Substitutions in a minibinder against cysteine-rich receptor-like protein kinase 42

The target was cysteine-rich receptor-like protein kinase 42 from fabids, in a sequence that may represent a single domain. Its site was a set of strands exposing aromatic and methionine side chains, bordered by polar and charged residues.

Target sequence: MESRNRMFNAVVVITWYFMLKVGESAPGINMLSQGCSSYNVSSVSNFNSNLNITFGLVRTDLMNGSKKFVTEQSLSGPDSVYAMFQCRDYMSAADCIACFSAASTQIRNCSVANGARVVYDGCFLRL

Starting binder, 94 residues: NDDDDEEEFYKKEFNFYKKLYKKLEKKFDKADDKEKLADEIIESLKTKEGAKKYFKKLGLDEKEIEELIDSPESLFADPEFLSDFVKNIYKEKQ

Backbone model:
């Protein structure tokens, strides 16, 4: 009777351990926090256009160099975008780009806010 | 000051970040032992008081330093951010 309870507990613990290990994503893309500014953009289409241009520039900077810190901006129209991105110093270039891709997708959850911040365990993105 | 716009704060933070980068870049360009310089800067930046003193030594604006270091939402209130920032500049300049 006692051995069945110990075997069940051991199976539950091993199962939780494997689920934790299987659930691990690529290094550095576990989100720690997100924040959105209190102010809305004037034009969603103008803001998104600036956002797309700025994020393309950041991605190009990360792909073409060893830089793990970049700033880029796009200032067309009323809803300018100023982006700052930084990877942790130990991240590979590939992991840094993957972290930026995850962060840049997630930061759009602030949709109409004119500024936002996403913090991952491997990188940081602010606009 | 009392009525600081949230948008205005983010622009101040972005501009301060660019100024800090330029000043640190120049220090690393001139340094003989860049690794030692990085370690010394990181040690100075571990506390808010240390960061304020170091940024003042760099010639950055004291009012901007106080506003950014004392704001809990600021990048410059985060020692891990600052440590990574210095290490990343060091790696660029090796």
């Amino acid at each position: 009777m006692e051995s069945r309870n110990r075997m069940f507990n051991a199976v539950v613990v091993i199962t939780w351990y494997f689920m934790l290990k299987v659930g691990e994503s690529a290094p550095g893309i576990n989100m720690l926090s997100q924040g959105c500014s209190s102010y809305n953009v004037s034009s969603v289409s103008n803001f998104n256009s600036n956002l797309n241009i700025t994020f393309g520039l950041v991605r190009t900077d990360l792909m073409n160099g060893s830089k793990k810190f970049v700033t880029e901006q796009s200032l067309s129209g009323p809803d300018s975008v100023y982006a700052m991105f930084q990877c942790r110093d130990y991240m590979s270039a590939a992991d840094c780009i993957a972290c930026f891709s995850a962060a840049s997708t997630q930061i759009r959850n602030c949709s109409v806010a004119n500024g936002a911040r996403v913090v991952y365990d491997g990188c940081f993105l602010r606009l | 000051n009392d009525d600081d716009d949230e948008e205005e704060f983010y622009k101040k933070e972005f501009n301060f970040y660019k100024k800090l980068y330029k000043k640190l870049e120049k220090k690393f360009d001139k340094a003989d032992d860049k690794e030692k310089l990085a370690d010394e800067i990181i040690e100075s930046l571990k506390t808010k008081e240390g960061a304020k003193k170091y940024f003042k030594k760099l010639g950055l604006d004291e009012k901007e330093i106080e506003e950014l270091i004392d704001s809990p939402e600021s990048l410059f209130a985060d020692p891990e951010f600052l440590s990574d920032f210095v290490k990343n500049i060091y790696k660029e300049k090796q």

Nothing here was measured; all structures and effects on binding are computed predictions.

At the start, the binder's helix 1 lay across target Phe69, Thr71, Tyr82 and Met84, a loop reached target Phe124 and Arg126, and helix 5 followed target Gln86 through Asp89. Each step was compared with the reference, the best design up to that point.

1. Bearing the Glu6 to Thr and Asn88 to Asp substitutions, the binder was predicted to bind less strongly. Glu6 had rested against target Ser37 and Tyr39, and Asn88 had hydrogen-bonded to the backbone of target Cys87. The variant could not be placed reliably, leaving the cause unresolved, and the start remained the reference.

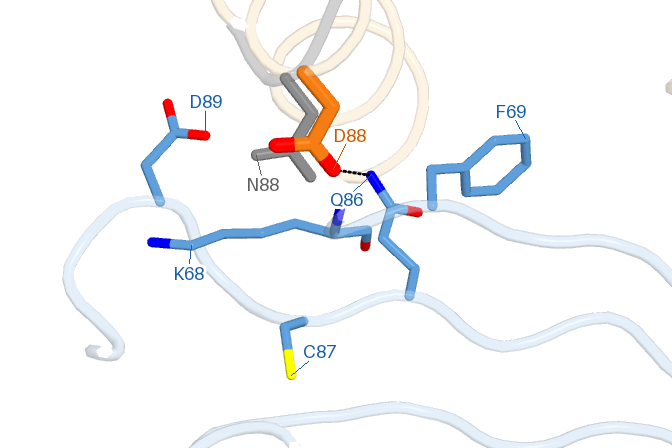
Asn88 to Asp near target Cys87 and Asp89, with the old side chain gray, the new one orange and target residues blue. These views use one predicted model apiece and draw its polar contacts as dashes; the text counts only contacts that most of the models share.

2. The modelled interface after Tyr17 to Met was plausibly far more stable. In helix 1, the tyrosine had touched target Phe69, Thr71 and Met84. Methionine kept Phe69 and Met84, while binder Lys18 took up Thr71 and binder Phe14 reached target Ala83. A flexible, nonpolar chain probably fitted this patch better, outweighing the loss of binder Glu73's backbone hydrogen bonds to target Arg117 and Arg126. This became the reference.

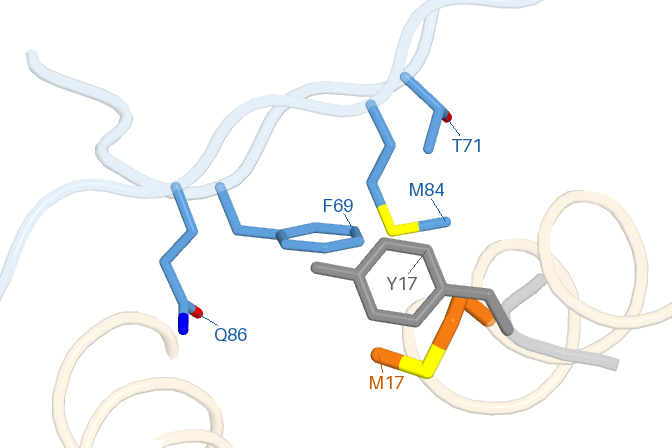
Tyr17 to Met beside target Phe69, Thr71 and Met84.

3. In the presence of Phe81 to Arg, predicted binding appeared greatly diminished. The helix 5 ring had lain against target Gln86 and Phe124. Arginine kept the backbone hydrogen bond to Gln86 and added one to target Tyr120, but sat beside target Arg88. Lost aromatic packing and charge repulsion were likely costs, and binder Phe85 and Asn88 also lost hydrogen bonds.

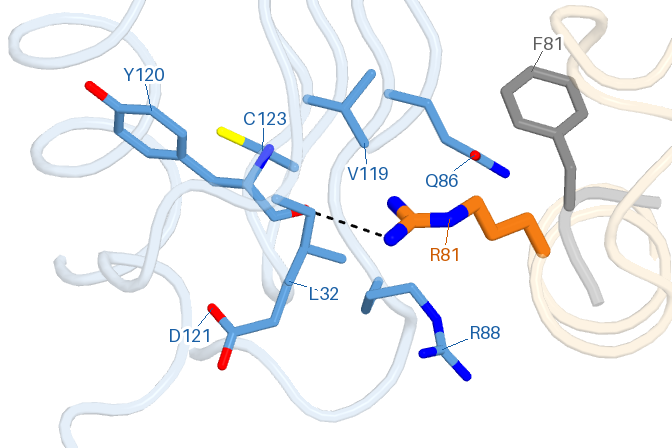
Phe81 to Arg among target Gln86, Arg88 and Tyr120.

4. The computed effect of Met17 to Gln with Phe81 to Glu, judged against the reference, was a large reduction in binding. No dependable pose emerged. Both substitutions put polar groups where nonpolar ones had met target Phe69, Met84 or Phe124, so either could have been responsible.

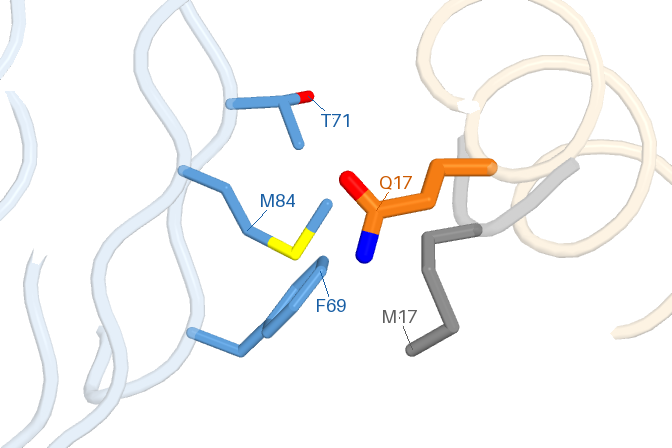
Met17 to Gln, laid onto the earlier pose, with target Phe69, Thr71 and Met84.

5. Bearing Phe81 to Lys and Phe85 to Met, the binder was expected to bind much less strongly. These helix 5 rings had covered target Phe124 and Phe69, respectively, and the variant's placement was uncertain. A charge at position 81 was the likelier culprit given step 3, although the pair was not separated.

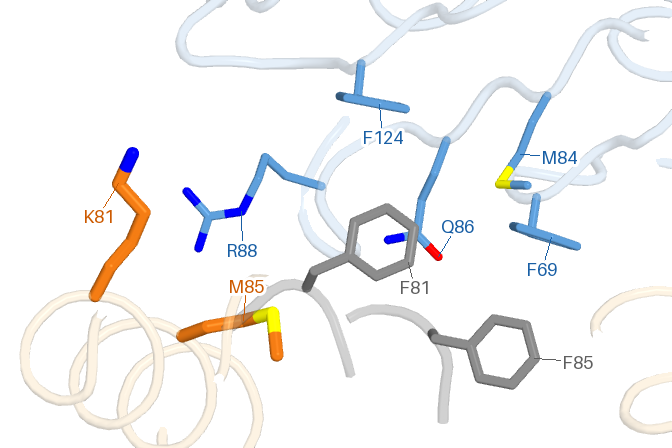
Phe81 to Lys and Phe85 to Met, laid onto the earlier pose, near target Phe69 and Phe124.

6. After Glu13 to Leu and Met17 to Leu, the predicted interface was plausibly much less stable. Binder Glu13's salt bridge to target Arg126 disappeared and the pose shifted, taking Leu13 to target Phe124 and Leu17 to target Val119. The salt bridge may have held helix 1 in register, or branched leucine may have fitted poorly in methionine's place.

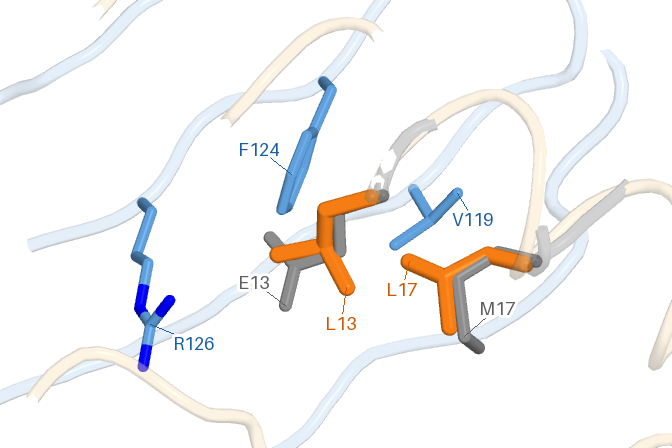
Glu13 to Leu and Met17 to Leu near target Val119, Phe124 and Arg126, with the old binder laid onto the new pose.

7. With Asp3 to Glu and Tyr10 to Arg present, modelled binding appeared enhanced. Glu3 still touched target Tyr39 but lacked aspartate's hydrogen bond. Where Tyr10 had leaned on target Arg126, arginine hydrogen-bonded to the backbone of target Asn114 and touched target Leu127. Binder Asp2 and Glu6 also gained contacts, suggesting that the beginning of helix 1 was better seated. Both substitutions entered the reference.

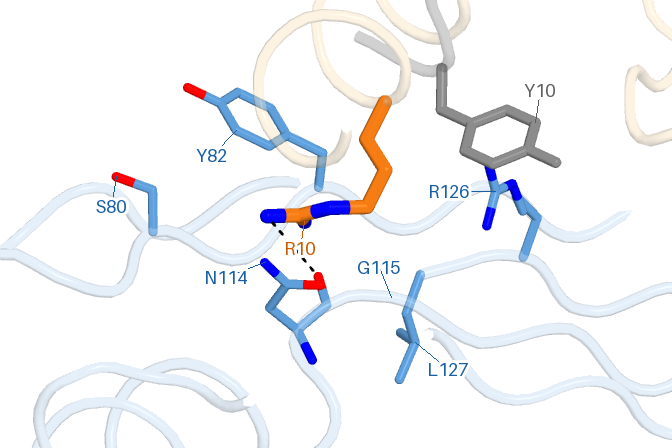
Tyr10 to Arg beside target Asn114, Arg126 and Leu127.

8. The effect of Phe14 to His with Asn88 to Gln was a large reduction in predicted binding. Phe14 had spanned target Thr71 to Gln73 and Tyr82 to Met84. Histidine hydrogen-bonded to Gln73 but packed only against Thr71 and Tyr82. Gln88 lost the bond to target Cys87, and binder Phe85 its bond to target Gln86, so both helices may have suffered.

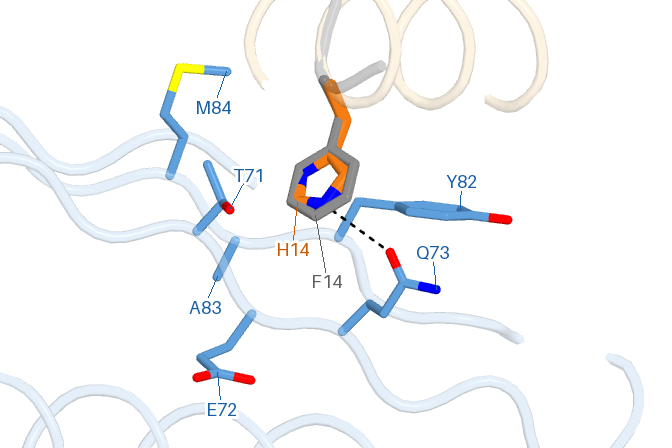
Phe14 to His against target Thr71, Gln73 and Tyr82.

9. Carrying Glu73 to Tyr and Asn88 to Tyr, the binder was predicted to bind far less strongly. The backbone hydrogen bond at loop position 73 moved from target Arg117 to Arg126. Tyr88 lay against target Lys67, Lys68 and Phe69, and the same helix 5 hydrogen bonds vanished as in step 8. Perhaps larger side chains could not reproduce asparagine's close approach to the target backbone.

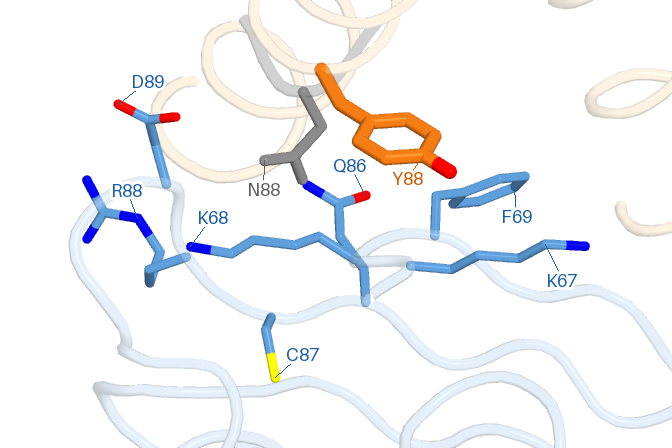
Asn88 to Tyr near target Lys67, Lys68, Phe69 and Cys87.

10. The computed interface after Phe14 to Pro and Phe85 to Leu was plausibly far less stable. There was no trustworthy pose to inspect. Proline removed the ring spanning target Thr71 and Tyr82 and would probably distort helix 1, while leucine's effect beside target Phe69 could not be judged separately.

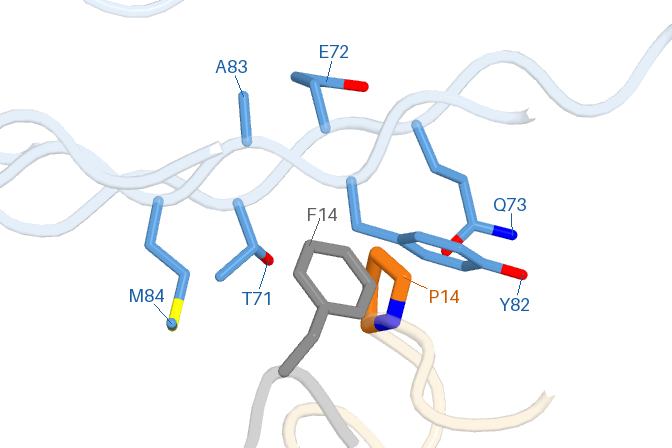
Phe14 to Pro, laid onto the earlier pose, with target Thr71, Tyr82 and Met84.

11. In the presence of Leu75 to Pro and Phe76 to Ala, predicted binding appeared enhanced. Pro75 kept leucine's contacts with target Met84 and Phe124, and neither residue at position 76 engaged the target steadily. Binder Glu73 gained packing against target Arg117, but helix 1 lost some against target Met84 and Phe69. The contacts did not readily explain the gain, though proline may have stiffened the loop. This pair was carried forward.

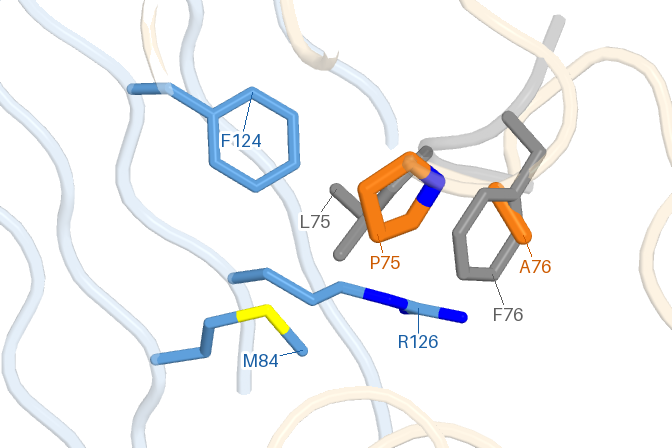
Leu75 to Pro and Phe76 to Ala with target Met84, Phe124 and Arg126.

12. Judged against the new reference, the effect of Arg10 to Leu with Asp84 to Trp was a reduction in computed binding. Leu10 only grazed arginine's former partners and lost the hydrogen bond to target Asn114. Trp84 spread over target Gln86 to Arg88 and Asp121 to Cys123 but gave up the salt bridge to Arg88. Broader packing apparently did not repay the lost polar interactions.

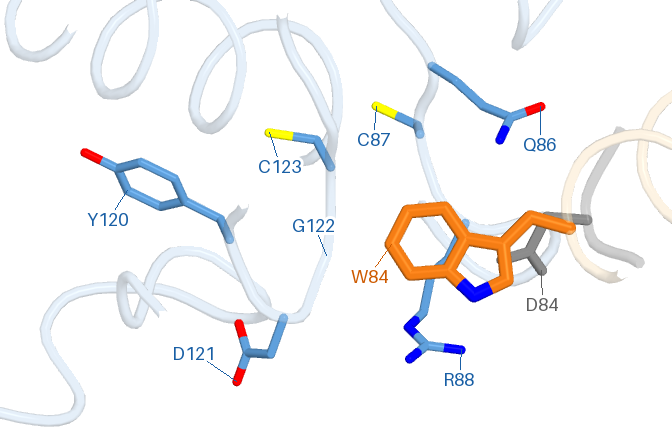
Asp84 to Trp among target Gln86, Arg88 and Asp121.

13. Bearing Arg10 to Gln and Phe85 to Met, the binder was predicted to bind with roughly unchanged strength. Gln10 packed less but retained the hydrogen bond to target Asn114. Met85 preserved both the contact with target Phe69 and the backbone bond to target Gln86. Each seemed to supply the essential chemistry of its predecessor, and the reference stood.

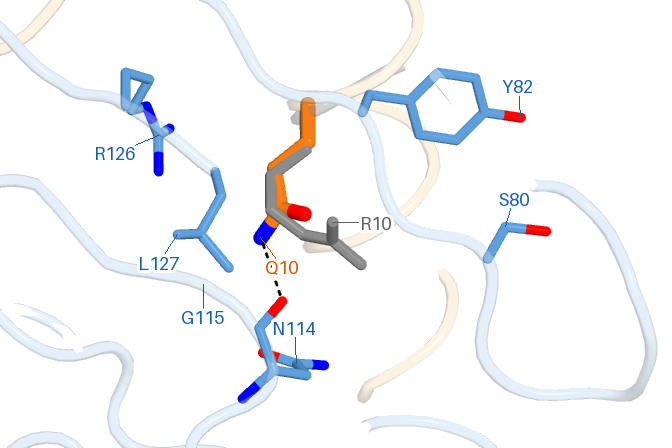
Arg10 to Gln beside target Asn114, Arg126 and Leu127.

14. Following Phe14 to Leu and Phe81 to Glu, the modelled interface was plausibly much less stable. The binder adopted a different pose, with Leu14 against target Thr71, Tyr82 and Met84. Glu81 left target Phe69, Gln86 and Phe124 and merely brushed target Arg4 and Asn5, consistent with a carboxylate being unwelcome on that largely nonpolar patch.

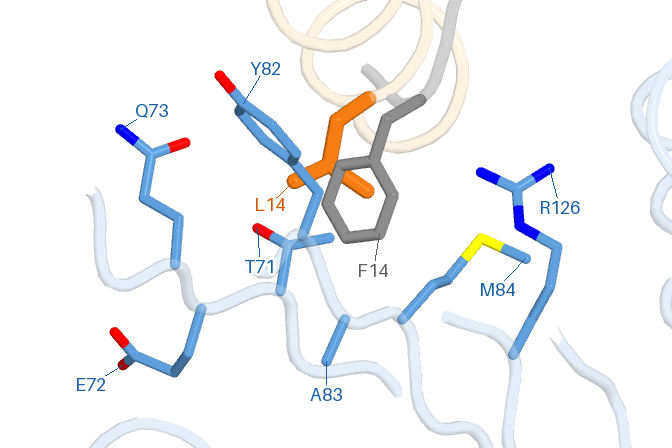
Phe14 to Leu near target Thr71, Tyr82 and Met84, with the old binder laid onto the new pose.

15. With Met17 to Leu and Phe81 to Glu in place, computed binding appeared sharply diminished. The pose again differed. Leu17 kept target Met84 and added Met7, Ala10 and Arg126, while Glu81 formed a salt bridge with target Arg4. These contacts seemed a poor exchange for the ring's packing against target Phe69 and Phe124.

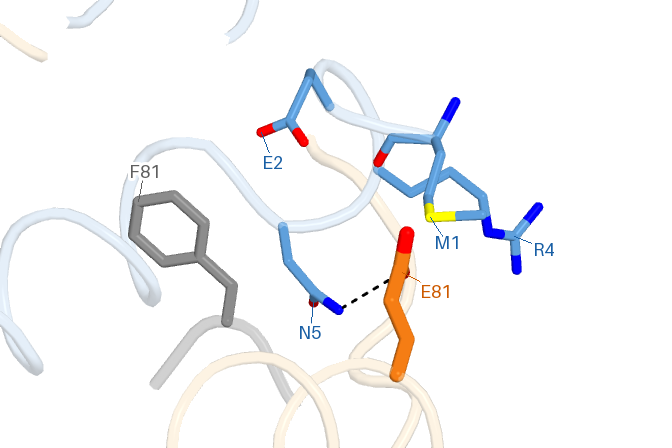
Phe81 to Glu near target Met1 and Arg4, with the old binder laid onto the new pose.

16. The predicted effect of Phe85 to Val on binding was about neutral. Valine still touched target Phe69, and the backbone hydrogen bond to target Gln86 survived. A smaller nonpolar side chain thus seemed sufficient in this part of helix 5, but the substitution was not retained.

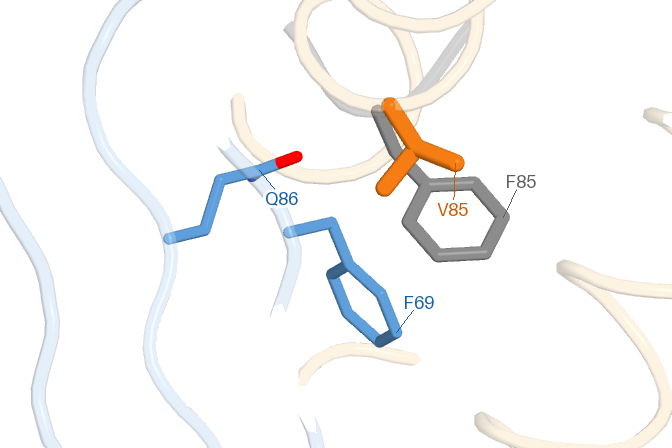
Phe85 to Val beside target Phe69 and Gln86.

17. Bearing Phe14 to Tyr and Glu25 to Tyr, the binder was expected to bind about as strongly as the reference. Tyr14 preserved the ring's packing and added a hydrogen bond to target Gln73. Farther along helix 1, Glu25 had only skimmed target Lys67, and Tyr25 found no lasting partner. Conserved aromatic coverage probably explained the tolerance, and the reference was unchanged.

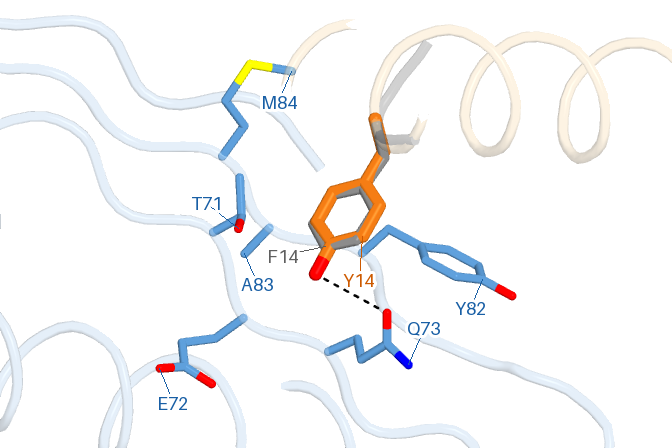
Phe14 to Tyr against target Thr71, Gln73 and Tyr82.

The best design came from step 11 and was predicted to bind far better than the start, with a confidently modelled interface. It combined Asp3 to Glu, Tyr10 to Arg, Tyr17 to Met, Leu75 to Pro and Phe76 to Ala.

Final sequence: NDEDDEEEFRKKEFNFMKKLYKKLEKKFDKADDKEKLADEIIESLKTKEGAKKYFKKLGLDEKEIEELIDSPESPAADPEFLSDFVKNIYKEKQ

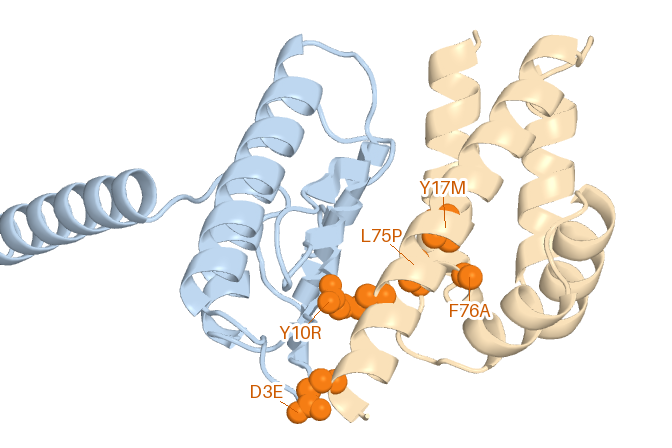
The final complex, with the target pale blue, the binder pale orange and side chains that differ from the start as orange spheres.

Against this target, the predictions favored nonpolar coverage of the strands: Phe or Tyr at binder position 14, Met at 17 and Phe at 81. Met17 was the only gain traced to a single substitution. Position 85 accepted Phe, Met or Val, and the loop did best with Pro75 and Ala76 together. Around this core, they favored Arg or Gln at 10 to hydrogen-bond with target Asn114, Asn88 against the backbone of target Cys87, and acidic residues at 13 and 84 facing target Arg126 and Arg88, although these preferences all rested on paired substitutions. Above all, they argued against a charge at binder position 81. With less certainty about individual blame, they also disfavored His, Leu or Pro at 14, Gln or Leu at 17, and Asp, Gln or Tyr at 88.